# Recognizing a mixed helix and strand surface on SsrA-binding protein

A surface that mixes aromatic and aliphatic side chains with charged ones poses a double problem: a binder must cover the greasy parts while leaving each charge either a partner or access to water. The site considered here, on SsrA-binding protein from Acholeplasma laidlawii, spreads such a mixture across helix, strands and loops.

Target sequence: MKIITQNKKAHFEYFIEQKFVAGIKLQGSEVKSIRAGKCSINEAYITFRNGEVFILNMHIAKFDASSIFNHEETRTRKLLLNRSEIDKLMGAQTRDGMTIIPLTVELHEGLIKVVIALAKGKKLFDKRETIKERDIKREQQQSLKGKMR

Starting minibinder, 75 residues: MSAEEVAAYLRGMELVLARLESPRSRRRGRRLIARARREAERARDDPERLFLTLWDALDALSDEYMEDLRERRRR

The predicted pose of the binder on its target:
């Protein structure tokens, strides 16, 4: 098992109460880009539609090869969980007011998995620091992009 | 990593520690934080290593918190 990328803000914005390992429905070009480490979940969020789970704003860079089958970088992607897990996530969100956030993209024995979590936001009075930290994160991402390539 | 981001991770660790109730979780949490501070100091000039150190430490603390919550629910 290998971590491909982390949600940089997850642990300082939220208390993590439970984790789930989800599959993700991907196109072949997306798999190649993720294996190369060219993806981000820092702005991603989880939504439900018709009893199914989706990840939005997950960025996966286009694969370098010219191909008519390349993907849209931030298209909506379906997460794969069993029914009992989906029901638990939906119940916790609607009944308990919990948030669902992505934590990591991982490689499990050749398969790409997304770890998501049931989470509670940390205290409301930290809102000023969260906004400041988001602005710093954006600046740091610009620096990392320049250094990593 | 900026100094503000480092402070955010360290503050996050202390917030999790403050919510731990079981003596085992609190001991393990304090050890995790102490180790994270030492390793972060060694990595202070390597922004990528510093980030991974702090992220991994806070992730491990979250695991302690989840175990602590499971113990409470069994009472």
């Amino acid at each position: 098992m290998k971590i491909i990328t982390q949600n940089k803000k997850a642990h300082f914005e939220y208390f993590i109460e439970q984790k789930f390992v989800a599959g993700i429905k991907l196109q072949g070009s997306e798999v190649k880009s993720i294996r190369a480490g060219k993806c981000s979940i820092n702005e991603a969020y989880i939504t439900f539609r018709n009893g199914e789970v989706f990840i939005l704003n997950m960025h996966i860079a286009k694969f370098d090869a010219s191909s008519i089958f390349n993907h849209e970088e931030t298209r909506t992607r379906k997460l794969l969980l069993n029914r009992s897990e989906i029901d638990k996530l939906m119940g916790a969100q609607t009944r308990d007011g919990m948030t669902i956030i992505p934590l990591t993209v991982e490689l499990h024995e050749g398969l790409i998995k997304v770890v998501i979590a049931l989470a509670k936001g940390k205290k409301l009075f930290d809102k000023r620091e969260t906004i400041k930290e988001r602005d710093i994160k954006r600046e740091q991402q610009q620096s990392l992009k320049g250094k990593m390539r | 990593m900026s100094a503000e981001e480092v402070a955010a991770y360290l503050r996050g660790m202390e917030l999790v520690l403050a919510r731990l109730e079981s003596p085992r979780s609190r001991r393990r949490g304090r050890r995790l934080i102490a180790r994270a501070r030492r390793e972060a100091e060694r990595a202070r000039d390597d922004p990528e290593r510093l980030f991974l150190t702090l992220w991994d430490a806070l992730d491990a603390l979250s695991d302690e918190y989840m175990e602590d919550l499971r113990e409470r629910r069994r009472r």

All structures and outcomes here are predictions from a model, and none has been checked by experiment.

At the start, the binder's helix 1 lies against target Phe12 and Phe15, while its helix 3 runs from target Gln6 past His11 to the strand spanning Ile16 to Lys19. Each step alters the incumbent, the best design so far, and is compared with it. Residues belong to the binder unless assigned to the target.

## The target strand and the helix 1 face

Step 1, Met66→Ile on helix 3, is predicted to bind far better. Both side chains rest against target Ile16, Glu17, Gln18 and Lys19, so the gain may come from fit, with the less flexible isoleucine covering the same strand. Elsewhere, Glu5 gains a salt bridge to target Lys8, and Leu15 reaches target Phe125. This design becomes the incumbent.

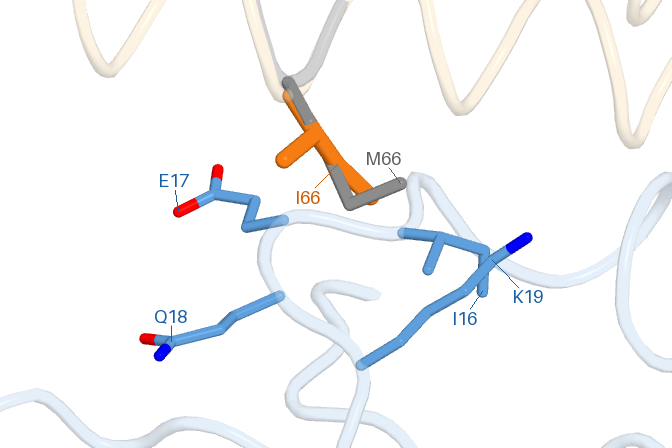
Met66→Ile beside target Ile16, Glu17, Gln18 and Lys19, with the old side chain gray, the new one orange and target residues blue. Throughout, dashed lines are the polar contacts of just the one model drawn; only those that persist from model to model count as bonds in the text.

Step 2, Tyr65→Phe on helix 3, scores below the incumbent. Tyrosine hydrogen-bonds to target Glu17, whereas phenylalanine only grazes target Phe15, Ile16 and Glu17. The hydroxyl appears to give the ring its hold on the strand.

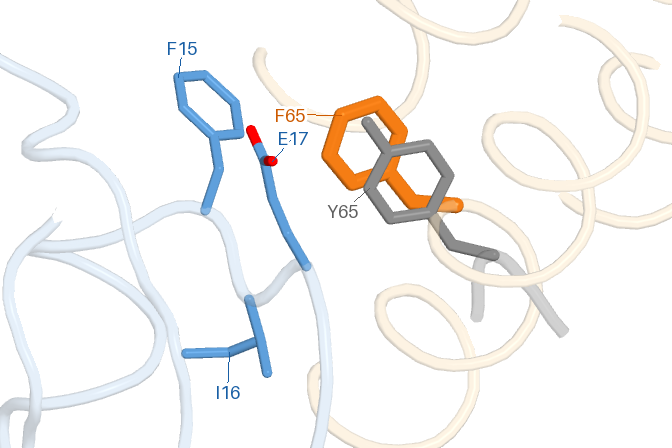
Tyr65→Phe with target Phe15, Ile16 and Glu17.

In step 3, Gly12→Ala on helix 1 leaves predicted binding about the same. The backbone hydrogen bond to target Lys122 persists and the new methyl meets target Phe12, but the Glu5 and Leu15 contacts gained in step 1 lapse. The incumbent is unchanged.

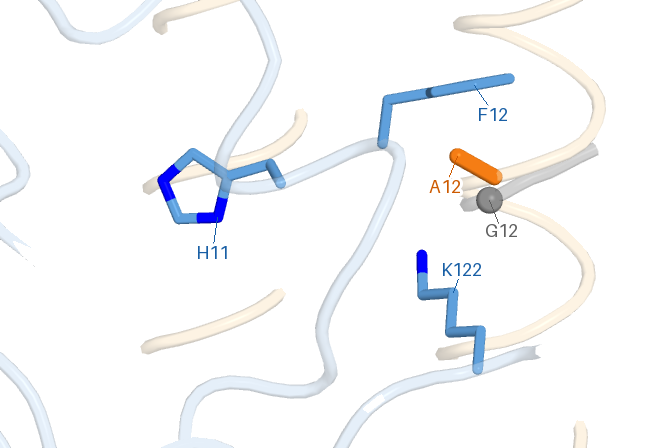
Gly12→Ala near target His11, Phe12 and Lys122.

With Ile66→Asn in step 4, the design is far less likely to bind, by the model. No reliable bound arrangement emerges, so new contacts cannot be described. A polar amide is plausibly a poor substitute for the hydrocarbon that covers the target strand.

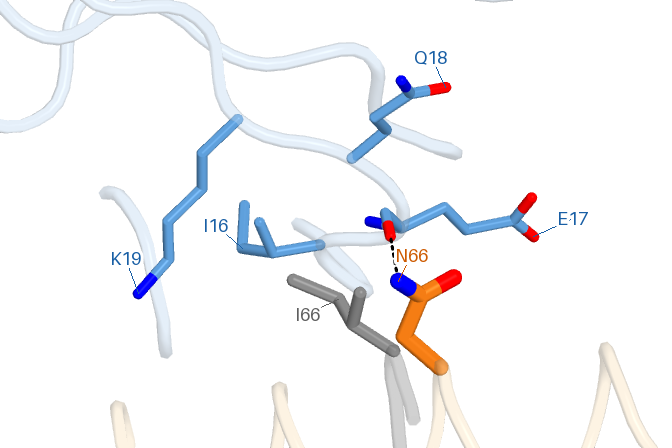
Ile66→Asn with target Ile16, Glu17, Gln18 and Lys19.

## Around target His11 and Phe15

Step 5, Trp55→Tyr/Leu58→Trp on helix 3, is predicted to impair binding greatly. Tyr55 still touches target Gln6 and Thr104, but leaves target His11 and trades a hydrogen bond to the backbone of target Asn7 for one to that of target Leu103. Trp58 keeps leucine's contact with target His11 and adds target Ala10 and Ile16, while Tyr9 moves from target Lys8 and Phe12 to His11. The redistributed bulk seems to disturb the fit, though the two effects cannot be separated.

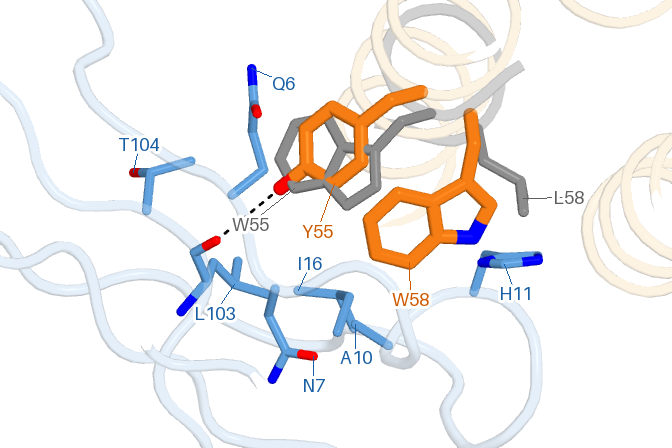
Trp55→Tyr/Leu58→Trp among target Gln6, Asn7, Ala10, His11, Ile16, Leu103 and Thr104.

Asp59→Leu, on helix 3, scores far below the incumbent in step 6. Aspartate hydrogen-bonds to target His11 and forms a salt bridge with target Lys19. Leucine still touches the histidine but can make neither polar link, which probably explains the loss. The binder also shifts, bringing Arg19 near the like charge of target Lys120.

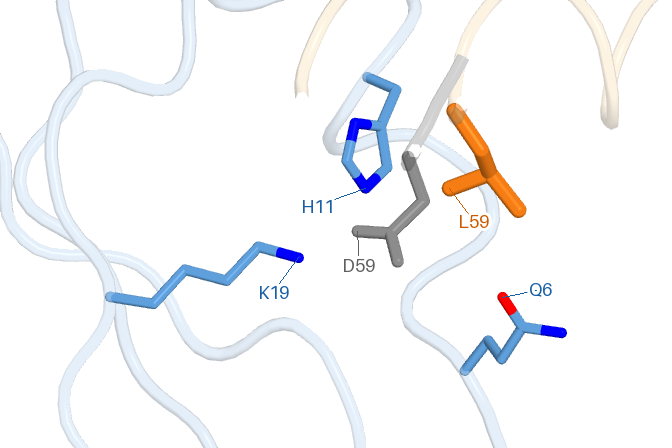
Asp59→Leu with target Gln6, His11 and Lys19.

Step 7, Arg19→His on helix 1, is predicted to bind worse. Either residue lies against target Phe15, but Gly12 loses its backbone hydrogen bond to target Lys122. Arginine's longer chain may cover the ring better, although the contacts do not settle this.

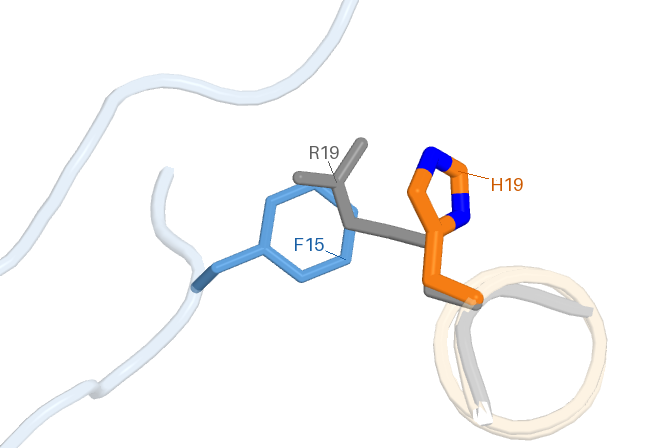
Arg19→His beside target Phe15, with the old binder superimposed on the new pose.

In step 8, Leu15→Ile on helix 1 makes the design much less likely to bind, by the model. Leucine spans target Phe15 and Phe125, while its isomer reaches only the former. Gly12 also releases target Lys122, and Phe51 leaves target Gln6. Branching next to the backbone may be an awkward shape at this position.

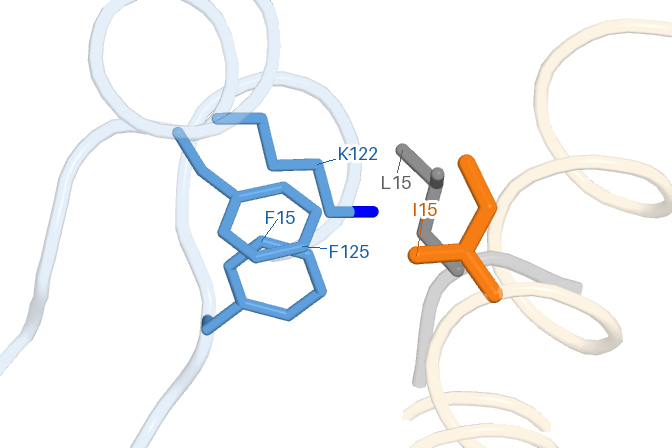
Leu15→Ile with target Phe15, Lys122 and Phe125.

Step 9, Asp59→Glu, is predicted to bind far worse. Glutamate preserves the hydrogen bond to target His11 and the salt bridge to target Lys19, but no longer nestles against the histidine, and Trp55 loses its hydrogen bond to the backbone of target Asn7. Charge alone seems insufficient: the acid must also be short enough to keep the surfaces close.

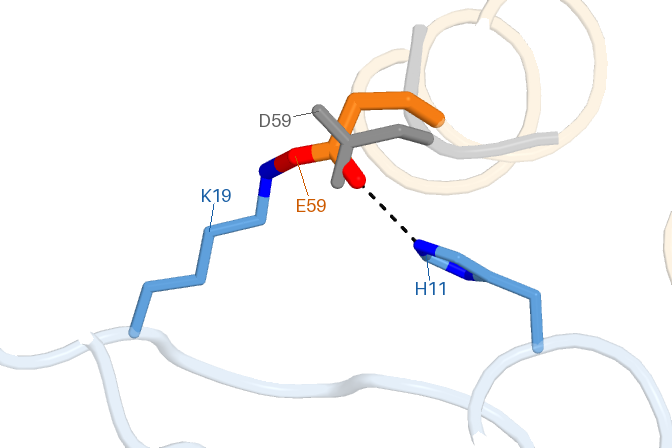
Asp59→Glu beside target His11 and Lys19.

## The flanks at target Glu17 and Phe12

Leu10→Tyr/Ile66→Met, in step 10, scores far below the incumbent. Position 10, on helix 1, has no lasting target contact with either residue. Methionine meets the same strand residues as isoleucine, and Tyr65 picks up target Ile16. Undoing step 1 could account for the drop, but a contribution from Tyr10 cannot be excluded.

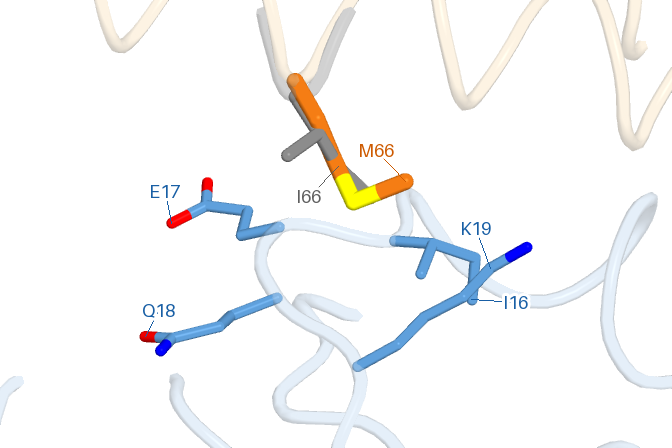
Ile66→Met against target Ile16, Glu17, Gln18 and Lys19.

Step 11, Tyr65→Arg, is predicted to impair binding. The hydrogen bond to target Glu17 becomes a salt bridge, while hydrogen bonds from Ser62 to target His11 and from Gly12 to target Lys122 disappear. Together with step 2, this suggests that a ring bearing a hydroxyl suits the position better than a bare ring or a flexible cation.

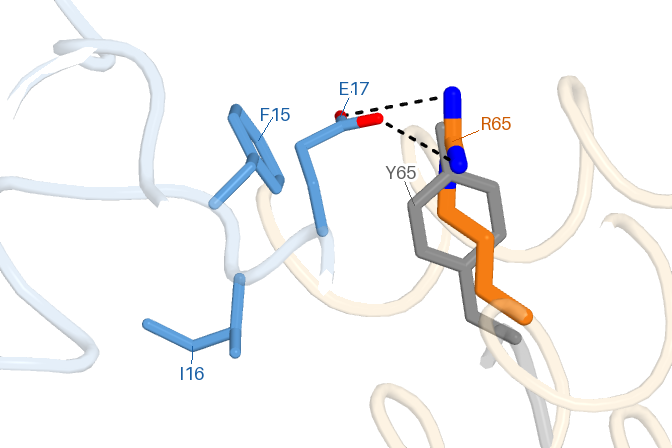
Tyr65→Arg with target Phe15, Ile16 and Glu17.

In step 12, Tyr9→Phe on helix 1 scores about level with the incumbent and is not kept. The hydrogen bond to the backbone of target Lys8 goes, but the ring stays against target Phe12, and Trp55 gains contact with that lysine. This hydroxyl looks dispensable. The Glu5 salt bridge lapses too, as in step 3, so its loss alone says little about an outcome.

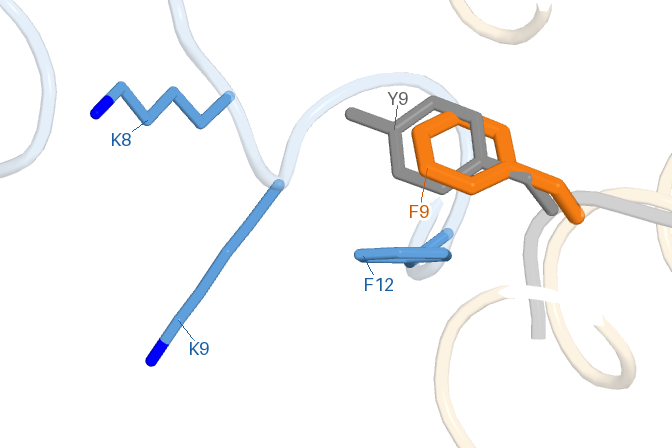
Tyr9→Phe near target Lys8, Lys9 and Phe12.

## Helix 3 between target Gln6 and Lys19

Step 13, Trp55→Asn, is predicted to bind much worse. Tryptophan covers target Gln6, His11 and Thr104 and hydrogen-bonds to the backbone of target Asn7. Asparagine offers only a hydrogen bond to target Gln6, and Tyr9 and Phe51 also lose contacts. The indole's combination of breadth and a polar NH is probably hard to replace.

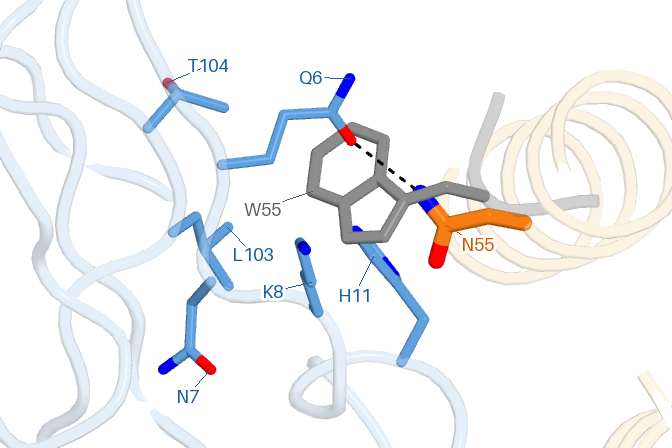
Trp55→Asn among target Gln6, Asn7, Lys8, His11, Leu103 and Thr104.

After Leu52→Ile on helix 3, the design of step 14 is less likely to bind, by the model. Leucine merely brushes target Gln6, and isoleucine makes no persistent contact. So small a difference does not readily explain the result.

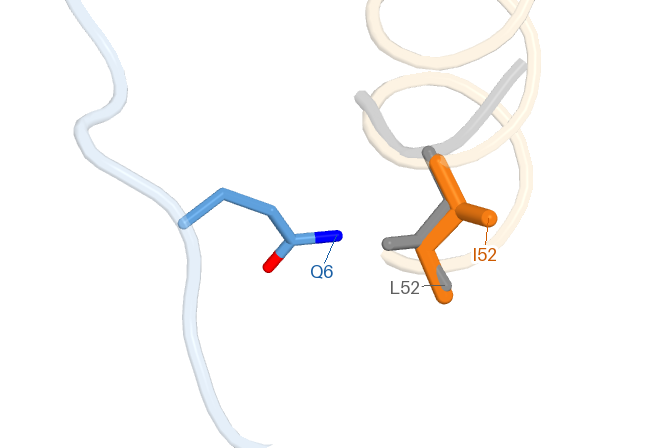
Leu52→Ile near target Gln6.

Step 15, Asp59→Tyr, scores far below the incumbent. The ring lies against target His11, Lys19 and Leu103, and the residue's backbone hydrogen-bonds to that lysine. However, aspartate's salt bridge and hydrogen bond are gone, and Ser62 switches from target His11 to target Lys19. Wider contact apparently cannot replace a compact polar network.

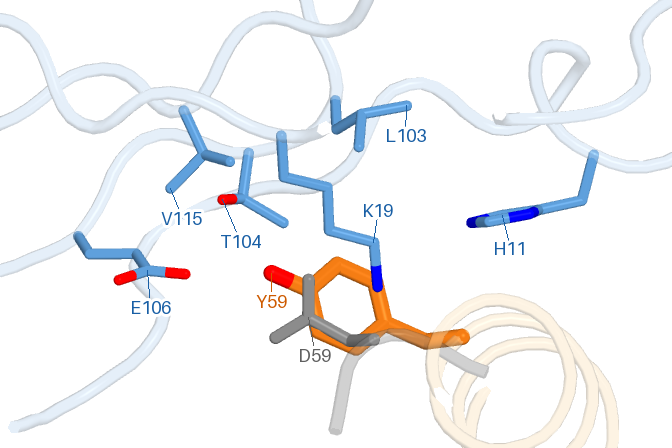
Asp59→Tyr with target His11, Lys19, Leu103, Thr104, Glu106 and Val115.

## Beside target Lys122 and along helix 3

Step 16, Leu15→Glu/Leu58→Val, is predicted to improve binding. Glu15 stays against target Phe15, gives up target Phe125 and forms a salt bridge with target Lys122. Val58 keeps leucine's contact with target His11. The binder shifts, and Gly12 loses its hydrogen bond to the lysine. Glutamate may suit this boundary by offering methylenes to the ring and a carboxylate to the cation, but the smaller valine may also help. Both changes pass into the new incumbent.

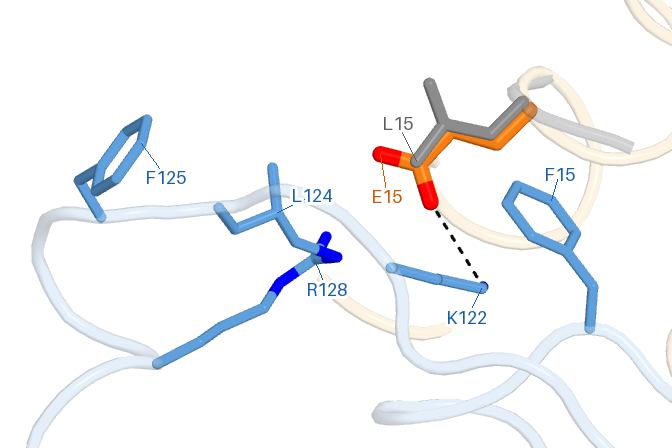
Leu15→Glu among target Phe15, Lys122, Leu124, Phe125 and Arg128.

In step 17, Leu52→Ser/Leu69→Met on helix 3 is predicted to bind worse. Before and after, position 52 skims target Gln6 and position 69 rests against target Glu17. The contacts neither explain the decline nor single out either change.

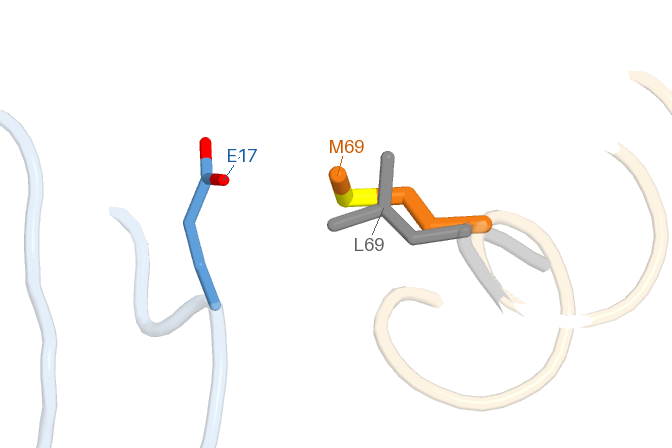
Leu69→Met beside target Glu17.

Step 18, Gly12→Ala, scores above the incumbent and is kept. Glycine now only grazes target Lys122, and alanine lightly touches target His11 as well. Such faint contacts explain little, and alanine may instead steady helix 1. The same change is neutral in step 3, so its value appears to depend on the surroundings left by step 16.

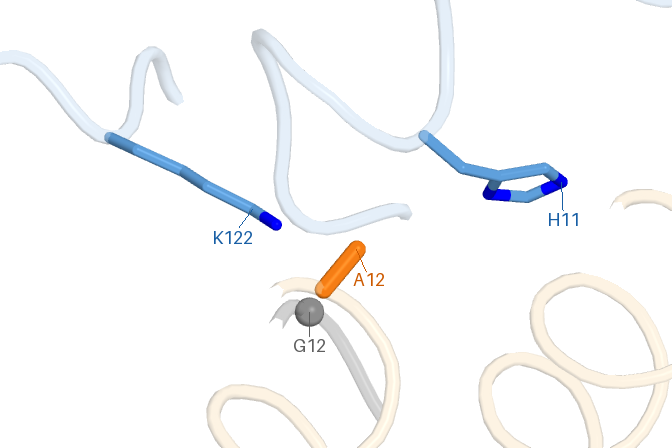
Gly12→Ala near target His11 and Lys122.

## What the surface asks of a binder

The best design overall carries Gly12→Ala/Leu15→Glu/Leu58→Val/Met66→Ile. It is predicted to bind far better than the starting design, and its interface is modelled with confidence.

Final sequence: MSAEEVAAYLRAMEEVLARLESPRSRRRGRRLIARARREAERARDDPERLFLTLWDAVDALSDEYIEDLRERRRR

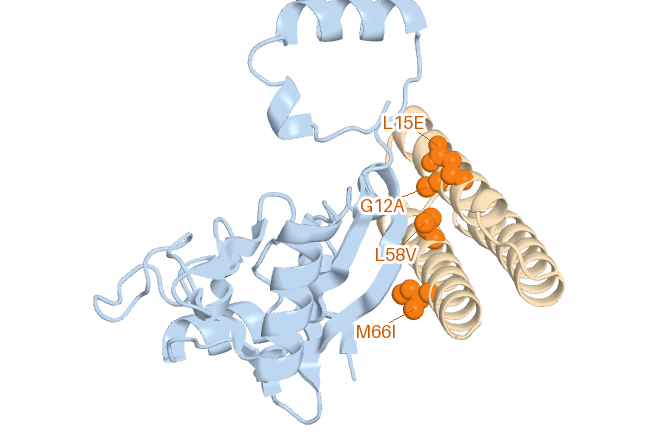
The whole final complex, with the target pale blue, the binder pale orange and side chains that differ from the start as orange spheres.

The predictions favor an interface built on helix 3: a broad indole at position 55 over target Gln6, His11 and Thr104, a short acid at 59 linking target His11 and Lys19, and a compact, branched hydrophobe at 66 against the strand. Ser62, Asp63 and Arg73 add polar links to target His11, Lys19 and Glu17 respectively, though no step varies them. Tyr65 and Leu52 are preferred to their tested replacements, despite lacking firm contacts in the final complex.

On helix 1, the model favors Arg19 against target Phe15 and, in company with Val58, Glu15 beside target Lys122 and alanine at 12. Position 9 accepts tyrosine or phenylalanine. The predictions argue against lengthening or neutralizing Asp59, shrinking Trp55, placing asparagine or methionine at 66, or putting isoleucine at 15. On this surface, a replacement that keeps a side chain's chemistry but alters its shape can still carry a large predicted cost.